# Minibinder mutations against a bacterial MEKHLA domain-containing protein

The target is a bacterial MEKHLA domain-containing protein.

Target sequence: MTSFDDDDGASLMTPHMAATDPAFAALLLSSHLSLAGEPLCPAAWETERDAARWLYEQAPFGLLAHDTSVDPRFVYANRTAQDRFGYSWDEFVGLPSRLSARPDGQEDREAFVRAVTDDHYATGYQGIRVGKGGRTFWIEDVTMWDLIDTHGRIHGQAAVFRSSSPTGR

Starting binder sequence: MDEDIKEFIKERKKELKAFLKNIFKKKDAEKFLEEMEKKAAEEAAKLSKKYPEQREYIGVYLKGFFGVVIFFIEKELKKQQ

A model of the two together, with the target as the first chain:
Amino acid sequence: MTSFDDDDGASLMTPHMAATDPAFAALLLSSHLSLAGEPLCPAAWETERDAARWLYEQAPFGLLAHDTSVDPRFVYANRTAQDRFGYSWDEFVGLPSRLSARPDGQEDREAFVRAVTDDHYATGYQGIRVGKGGRTFWIEDVTMWDLIDTHGRIHGQAAVFRSSSPTGR
Amino acid sequence: MDEDIKEFIKERKKELKAFLKNIFKKKDAEKFLEEMEKKAAEEAAKLSKKYPEQREYIGVYLKGFFGVVIFFIEKELKKQQ
Repeated sequence: MTSFDDDDGASLMTPHMAATDPAFAALLLSSHLSLAGEPLCPAAWETERDAARWLYEQAPFGLLAHDTSVDPRFVYANRTAQDRFGYSWDEFVGLPSRLSARPDGQEDREAFVRAVTDDHYATGYQGIRVGKGGRTFWIEDVTMWDLIDTHGRIHGQAAVFRSSSPTGR
Repeated sequence: MDEDIKEFIKERKKELKAFLKNIFKKKDAEKFLEEMEKKAAEEAAKLSKKYPEQREYIGVYLKGFFGVVIFFIEKELKKQQ
């Protein structure tokens, strides 16, 4: 193998994906900008790899993504999300996304999910999440959107939360 | 992001929504996509000259938007089958 056009191992949204994979960052950037109409990353990046590193290492928001399996599993969590949830990358990737939310938030979650189903993005959600060890906290100012690639194929969903706060526990 | 670029994005979304309300045939979708690609590329070229520091940004948007257009067209035509 000598060509960088070879992507036989480049199945996006897999557990083997590197945290700073530039193809995944490109998918995050293009899908968010196209669906939500706002940039996910500052406009001054020089390469997709620079954007991938910024999203993973430096973004002040938590960024998460899960796949399209029957029981969707996380495939990505940036450093901010890892710190807030208390999971490392290896603990986060493969975790069923449903385990990060409490059952008793169903009505608000269902309305938000319905909006994402209809428009393939939605904003303004807040809700209680469950991290490592059962700790709970609020995520706030949440945008969720479908990861639609440049060929019109959907790979999963991503979410950002722009702030978080403790629960009263 | 500059206001001209935000307005460009808003107009593309409006055009897509209006088209999707009236789509009935695959041939209409192909015509819409071809016309949209030409129109969007021309305006994006003007914006890229006016805002050279945001050229990559405009390009990322266009690629993603055409993928979104393809996705929604296929979804809508499938409902009619």

All structures and changes in binding described here come from computation, not measurement.

## Helix 3 and the loop before it

Problem: Ile70, in binder helix 3, rests against target Gly152. Could Ile70→Leu weaken the predicted interaction?

Solution: Unlikely; it is expected to stay similar. Leucine touches neighboring His151 in the same target loop, apparently an even trade. The starting design remains the baseline.

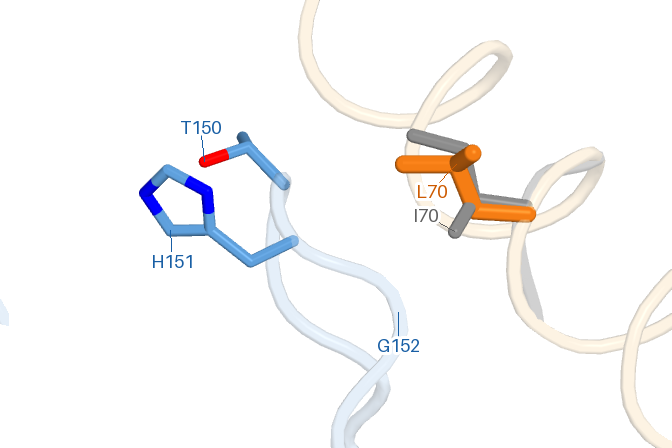
Ile70→Leu near target Thr150, His151 and Gly152, with the old side chain gray, the new one orange and target residues blue. Dashes in these pictures mark polar contacts in a single prediction; the text follows the consensus of the predictions, so the two can differ.

Problem: Binder Phe71 lies against target His120, Ile148 and Gly152. In which direction does Phe71→Asn push predicted binding?

Solution: Sharply downward. Asparagine hydrogen-bonds to target His120 and the Gly152 backbone but loses Ile148, and some packing elsewhere disappears. Polar bonds probably cannot replace the ring's broad hydrophobic surface, so Phe71 stays.

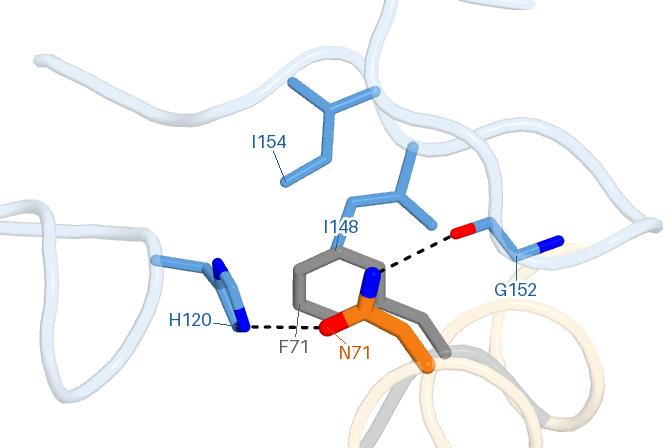
Phe71→Asn with target His120, Ile148, Gly152 and Ile154.

Problem: The backbone of binder Phe65 hydrogen-bonds to Ser34 in a target helix. Classify Phe65→His as affinity-enhancing, affinity-reducing or neutral in the model.

Solution: Predicted to be affinity-enhancing, this mutant becomes the baseline. His65 makes the same backbone bond, so the contacts do not explain the gain.

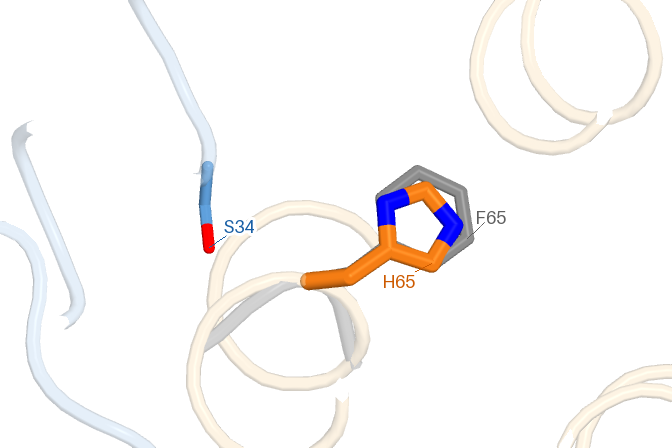
Phe65→His beside target Ser34.

Problem: Glu53, in the binder loop before helix 3, has no consistent target contact. Does Glu53→Val strengthen or weaken the modelled complex?

Solution: It is predicted to do neither, and the baseline stands. Valine finds no steady partner either, which may be why removing the charge matters little.

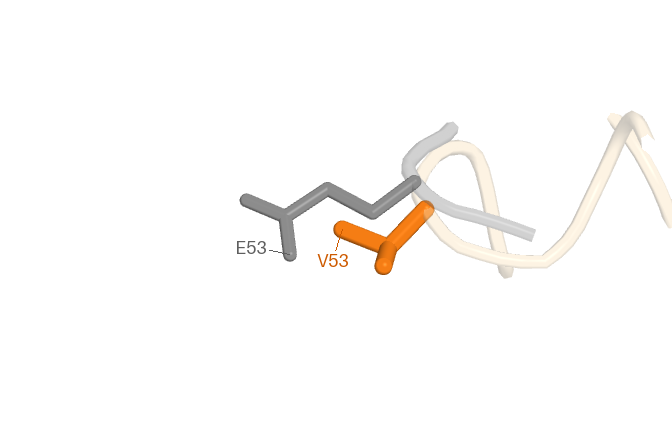
Glu53→Val, with no target residue close enough to draw.

Problem: Gly67, in binder helix 3, grazes the target stretch from Ile148 to Gly152. What is the predicted binding outcome of Gly67→Gln?

Solution: A large predicted reduction, so glycine stays. The mutant cannot be placed reliably on the target. A plausible reason is that the helix passes too close here to accommodate glutamine.

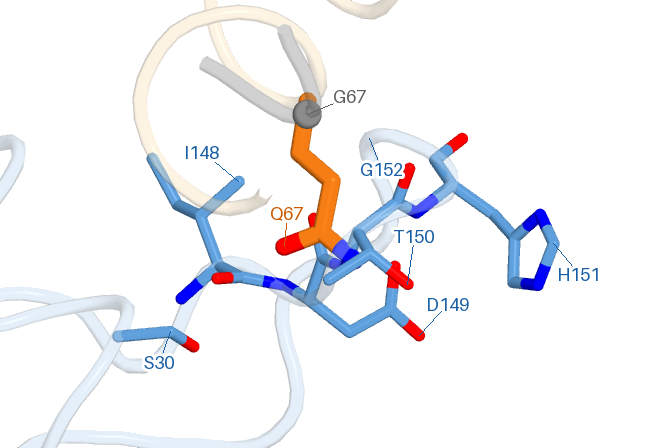
Gly67→Gln laid onto the baseline pose, with target Ser30 and Ile148 through Gly152.

Problem: Binder Lys75 hydrogen-bonds to His120 in a target loop. Could Lys75→Arg weaken the predicted interaction?

Solution: Unlikely; little change is expected, and lysine is retained. Arginine keeps that bond and adds another to the backbone of target Asp118. Binder Tyr61 meanwhile loses its backbone bond to target Ser34, perhaps offsetting the addition.

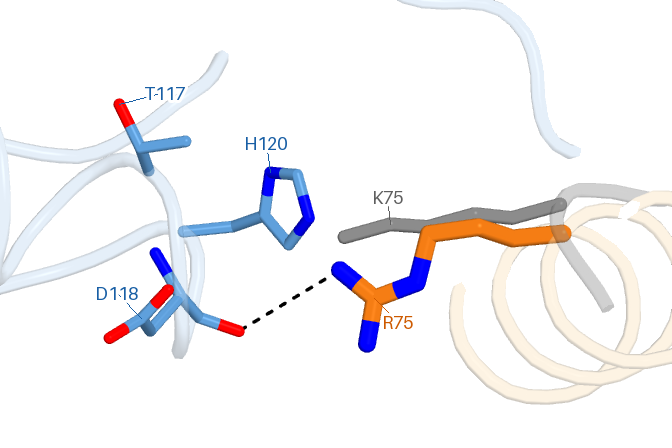
Lys75→Arg with target Thr117, Asp118 and His120.

Problem: Lys75→Glu reverses the charge of the binder side chain bonded to target His120. In which direction does it push predicted binding?

Solution: Nowhere; it stays put, as does the baseline. Glutamate makes no lasting target contact, suggesting that the lysine's hydrogen bond contributes little.

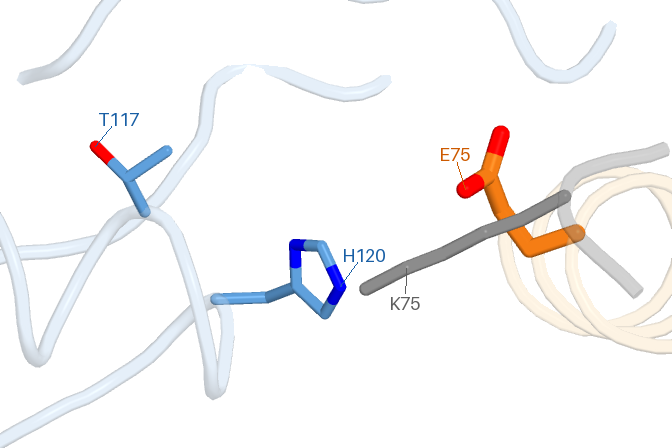
Lys75→Glu with target Thr117 and His120.

Problem: Binder Glu53 lacks a steady partner on the target. Classify Glu53→Leu as affinity-enhancing, affinity-reducing or neutral in the model.

Solution: Neutral by prediction, so it is not kept. Like valine, leucine forms no regular contact. This loop position seems too far from the target in this pose for a hydrophobic side chain to help.

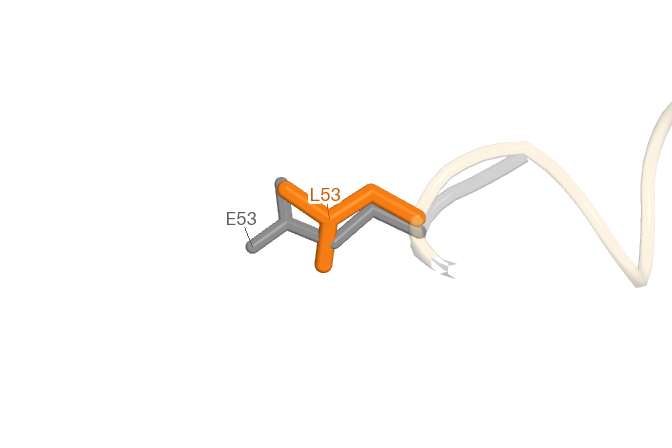
Glu53→Leu, with no target residue within drawing distance.

Problem: Binder Gly67 lightly brushes target Ile148 through Gly152. Does Gly67→Asn strengthen or weaken the modelled complex?

Solution: It is predicted to weaken it greatly and is dropped. No dependable bound arrangement emerges. Although shorter than glutamine, asparagine probably also crowds a space that suits glycine's lack of a side chain.

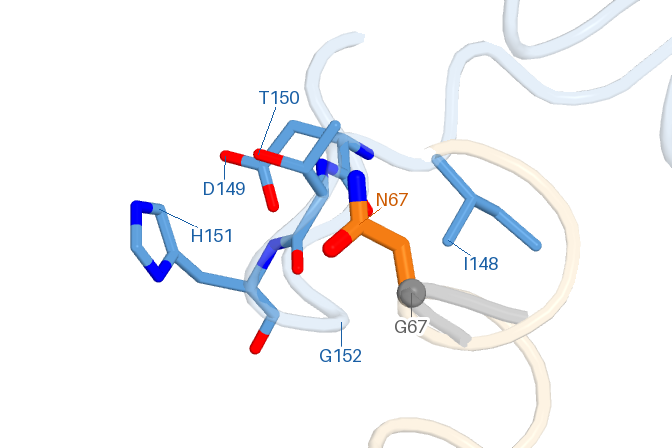
Gly67→Asn laid onto the baseline pose, with target Ile148 through Gly152.

## Around the target's Trp45 loop

Problem: Tyr57, early in binder helix 3, leans on target Pro39 and Trp45. What is the predicted binding outcome of Tyr57→Met?

Solution: A predicted improvement, and Met57 joins His65 in the baseline. Methionine meets target Ala44 and Trp45. Binder Met1 and Lys13 gain hydrogen bonds to the backbones of target Pro42 and Ser34, respectively, and binder Ile9 reaches target Leu33. Binder Val60 lets go of target Ser30, and binder Tyr61 of target Ser34. The flexible side chain may let the binder settle differently, engaging more of helix 1.

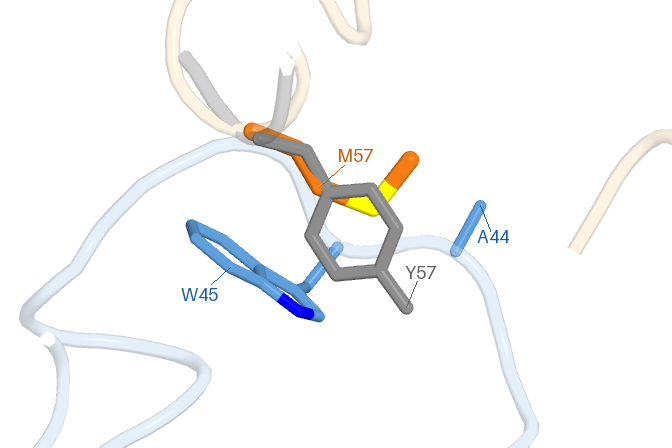
Tyr57→Met with target Ala44 and Trp45, the old binder laid onto the new pose.

Problem: Binder Tyr61 now sits against target Leu29, Ser30, Leu33 and Trp45, and hydrogen-bonds to that tryptophan. Could Tyr61→Leu weaken the predicted interaction?

Solution: Unlikely; it is expected to hold steady, and tyrosine stays. Leucine touches the same residues without the hydrogen bond, so filling this largely hydrophobic patch appears to be what counts.

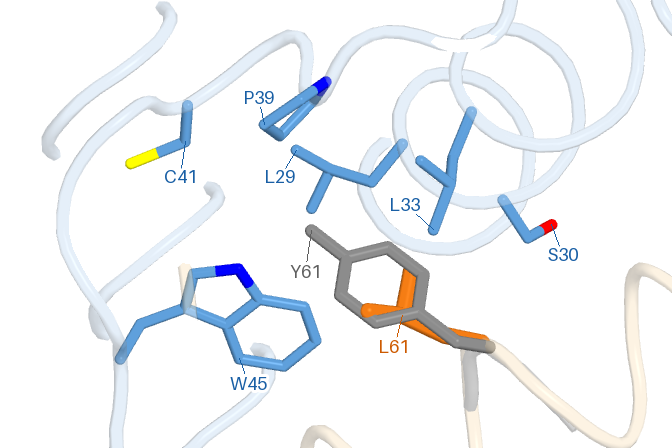
Tyr61→Leu among target Leu29, Ser30, Leu33 and Trp45.

Problem: Binder loop residue Gln54 touches target Ala44. In which direction does Gln54→Asn push predicted binding?

Solution: Neither way, leaving the baseline unchanged. The shorter amide loses its contact, and binder Met1, Ile9 and Lys13 lose their recent gains. In possible compensation, binder Glu56 meets target Trp45, and binder Val60 meets target Leu29 and Ser30.

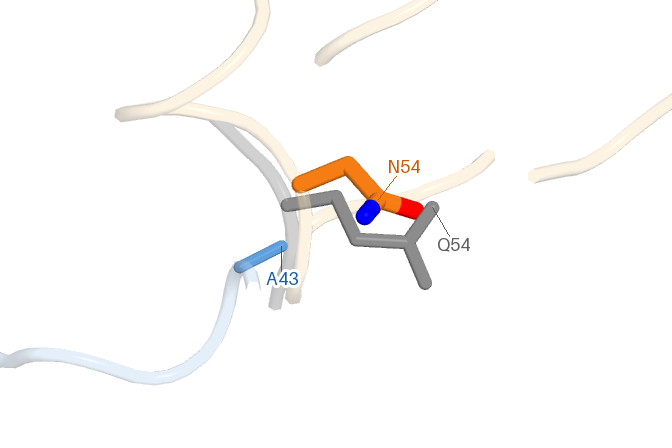
Gln54→Asn near target Ala43, the old binder laid onto the new pose.

Problem: Binder Glu56 contacts target Thr47 and Glu48, bonding to the latter's backbone while close to its negative charge. Classify Glu56→Thr as affinity-enhancing, affinity-reducing or neutral in the model.

Solution: Predicted to be neutral, it is not carried forward. Threonine only skims target Trp45, Glu46 and Glu48. Relief from charge repulsion may balance the lost packing and hydrogen bond.

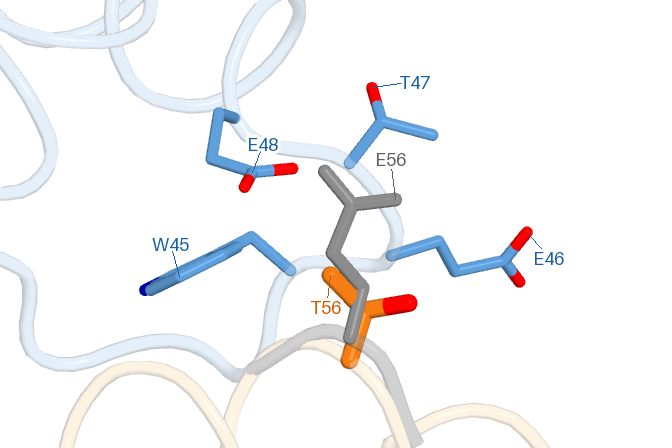
Glu56→Thr with target Trp45 through Glu48.

Problem: Binder Met57 rests on target Ala44 and Trp45. Does Met57→Ile strengthen or weaken the modelled complex?

Solution: Neither is predicted, so methionine remains. Isoleucine instead contacts target Leu33 and Pro39. Binder Val60 gains packing against target Leu29, Ser30 and Leu33, while binder Met1, Ile9 and Lys13 lose contacts. The two aliphatic side chains seem to support different but comparable fits.

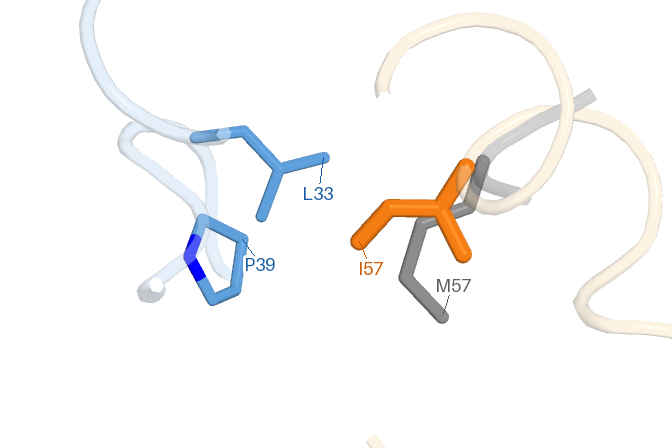
Met57→Ile with target Leu33 and Pro39, the old binder laid onto the new pose.

Problem: Binder Glu56 lies against target Thr47 and Glu48 and bonds to the Glu48 backbone. What is the predicted binding outcome of Glu56→Leu?

Solution: A steep predicted reduction, and the mutation is discarded. With no trustworthy pose, there are no contacts to explain it. Since threonine is tolerated, the lost bond alone is an unlikely cause; a wholly nonpolar side chain may suit this acidic patch poorly.

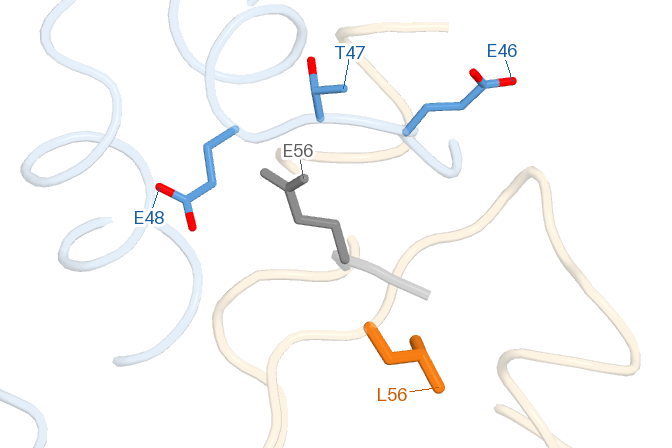
Glu56→Leu laid onto the baseline pose, with target Glu46, Thr47 and Glu48.

## Helix 1 and the edges of the interface

Problem: Asp2, at the start of binder helix 1, makes no persistent target contact. Could Asp2→Met weaken the predicted interaction?

Solution: Unlikely; it is expected to strengthen it, and the mutant becomes the baseline. Met2 takes over target Pro39 from binder Met1. Binder Lys6 forms a salt bridge with target Glu38, and binder Ile9 and Met57 reach target Ser34 and Thr47, respectively. Binder Met1 loses its bond to target Pro42, and binder Gln54 leaves target Ala44. Methionine probably suits the nonpolar proline ring, and removing an acid may ease the approach to target Glu38.

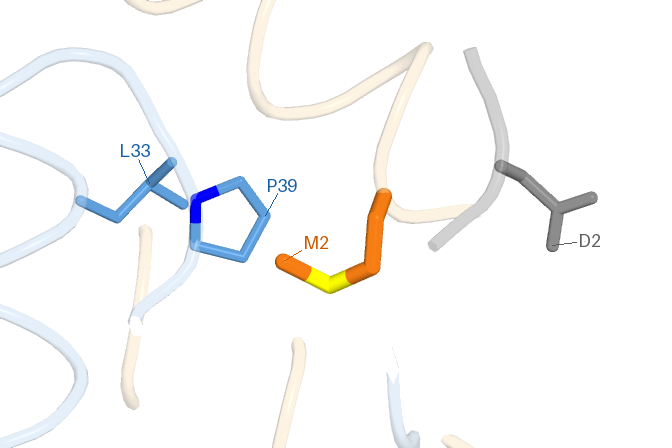
Asp2→Met with target Leu33 and Pro39, the old binder laid onto the new pose.

Problem: Binder Ile70 now touches target His151 and Gly152. In which direction does Ile70→Lys push predicted binding?

Solution: Nowhere appreciable, so isoleucine stays. Lysine keeps only the contact with target His151. Taken with the leucine mutant, this suggests an exposed position that accepts varied chemistry.

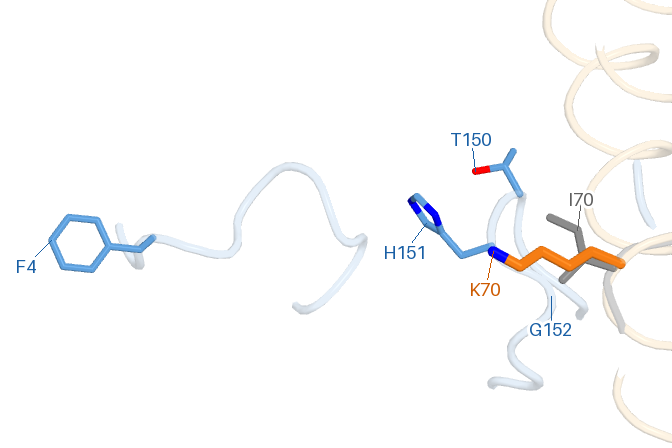
Ile70→Lys with target Phe4, Thr150, His151 and Gly152.

Problem: Binder Glu56 still contacts target Thr47 and the like-charged Glu48, with its bond to the Glu48 backbone intact. Classify Glu56→Lys as affinity-enhancing, affinity-reducing or neutral in the model.

Solution: The prediction is neutral, and the baseline holds. Lysine merely grazes target Glu46 through Glu48 and forms no salt bridge, while binder Lys75 gains packing against target His120. As with threonine, reduced repulsion may offset lost contact.

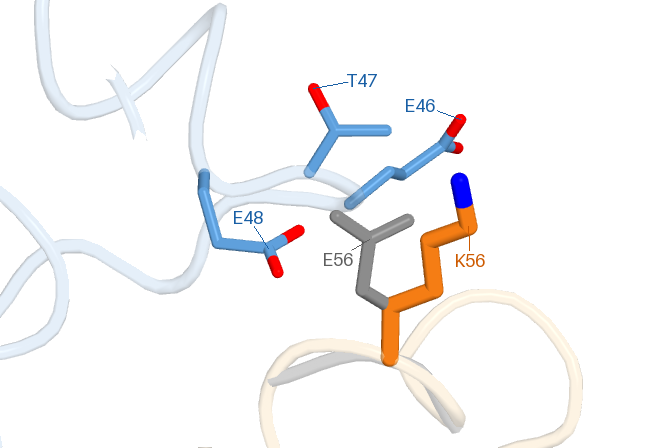
Glu56→Lys with target Glu46, Thr47 and Glu48.

## The whole interface

The best design carries Asp2→Met + Tyr57→Met + Phe65→His. It is predicted to bind far better than the start, and its interface is modelled with confidence.

Its sequence: MMEDIKEFIKERKKELKAFLKNIFKKKDAEKFLEEMEKKAAEEAAKLSKKYPEQREMIGVYLKGHFGVVIFFIEKELKKQQ

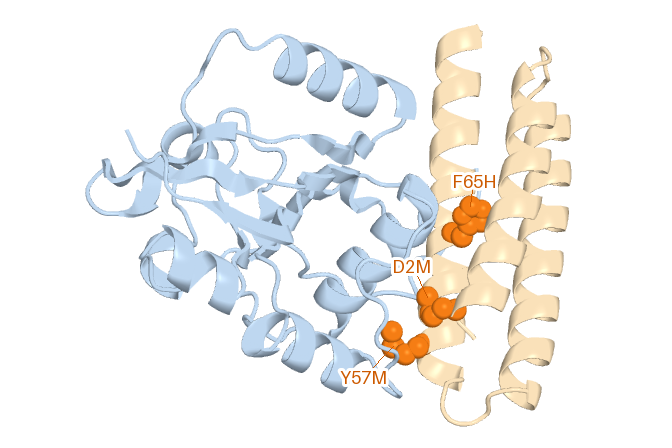
The final complex, with the target pale blue, the binder pale orange and side chains that differ from the start as orange spheres.

The predictions favor a binder that lays helix 3 closely against the target, with glycine at position 67 and a large hydrophobic ring at 71 against target His120, Ile148, Gly152 and Ile154. At binder position 65 they prefer histidine to phenylalanine; in the final model it both touches and hydrogen-bonds to target Ser34. Binder position 57 does best with methionine or isoleucine, while either tyrosine or leucine at 61 covers target Leu29 and Leu33.

On helix 1, the favored design sets Met2 against target Pro39. Binder Lys6 pairs with target Glu38, binder Ile9 rests on target Leu33 and Ser34, and binder Lys13 bonds to the nearby target backbone, although no mutant tests these supporting residues directly.

Binder positions 53, 54, 70 and 75 tolerate the replacements tried without a predicted gain, and position 56 accepts glutamate, threonine or lysine. The predictions argue against leucine at 56, a small polar residue such as asparagine at 71, and added bulk such as asparagine or glutamine at 67.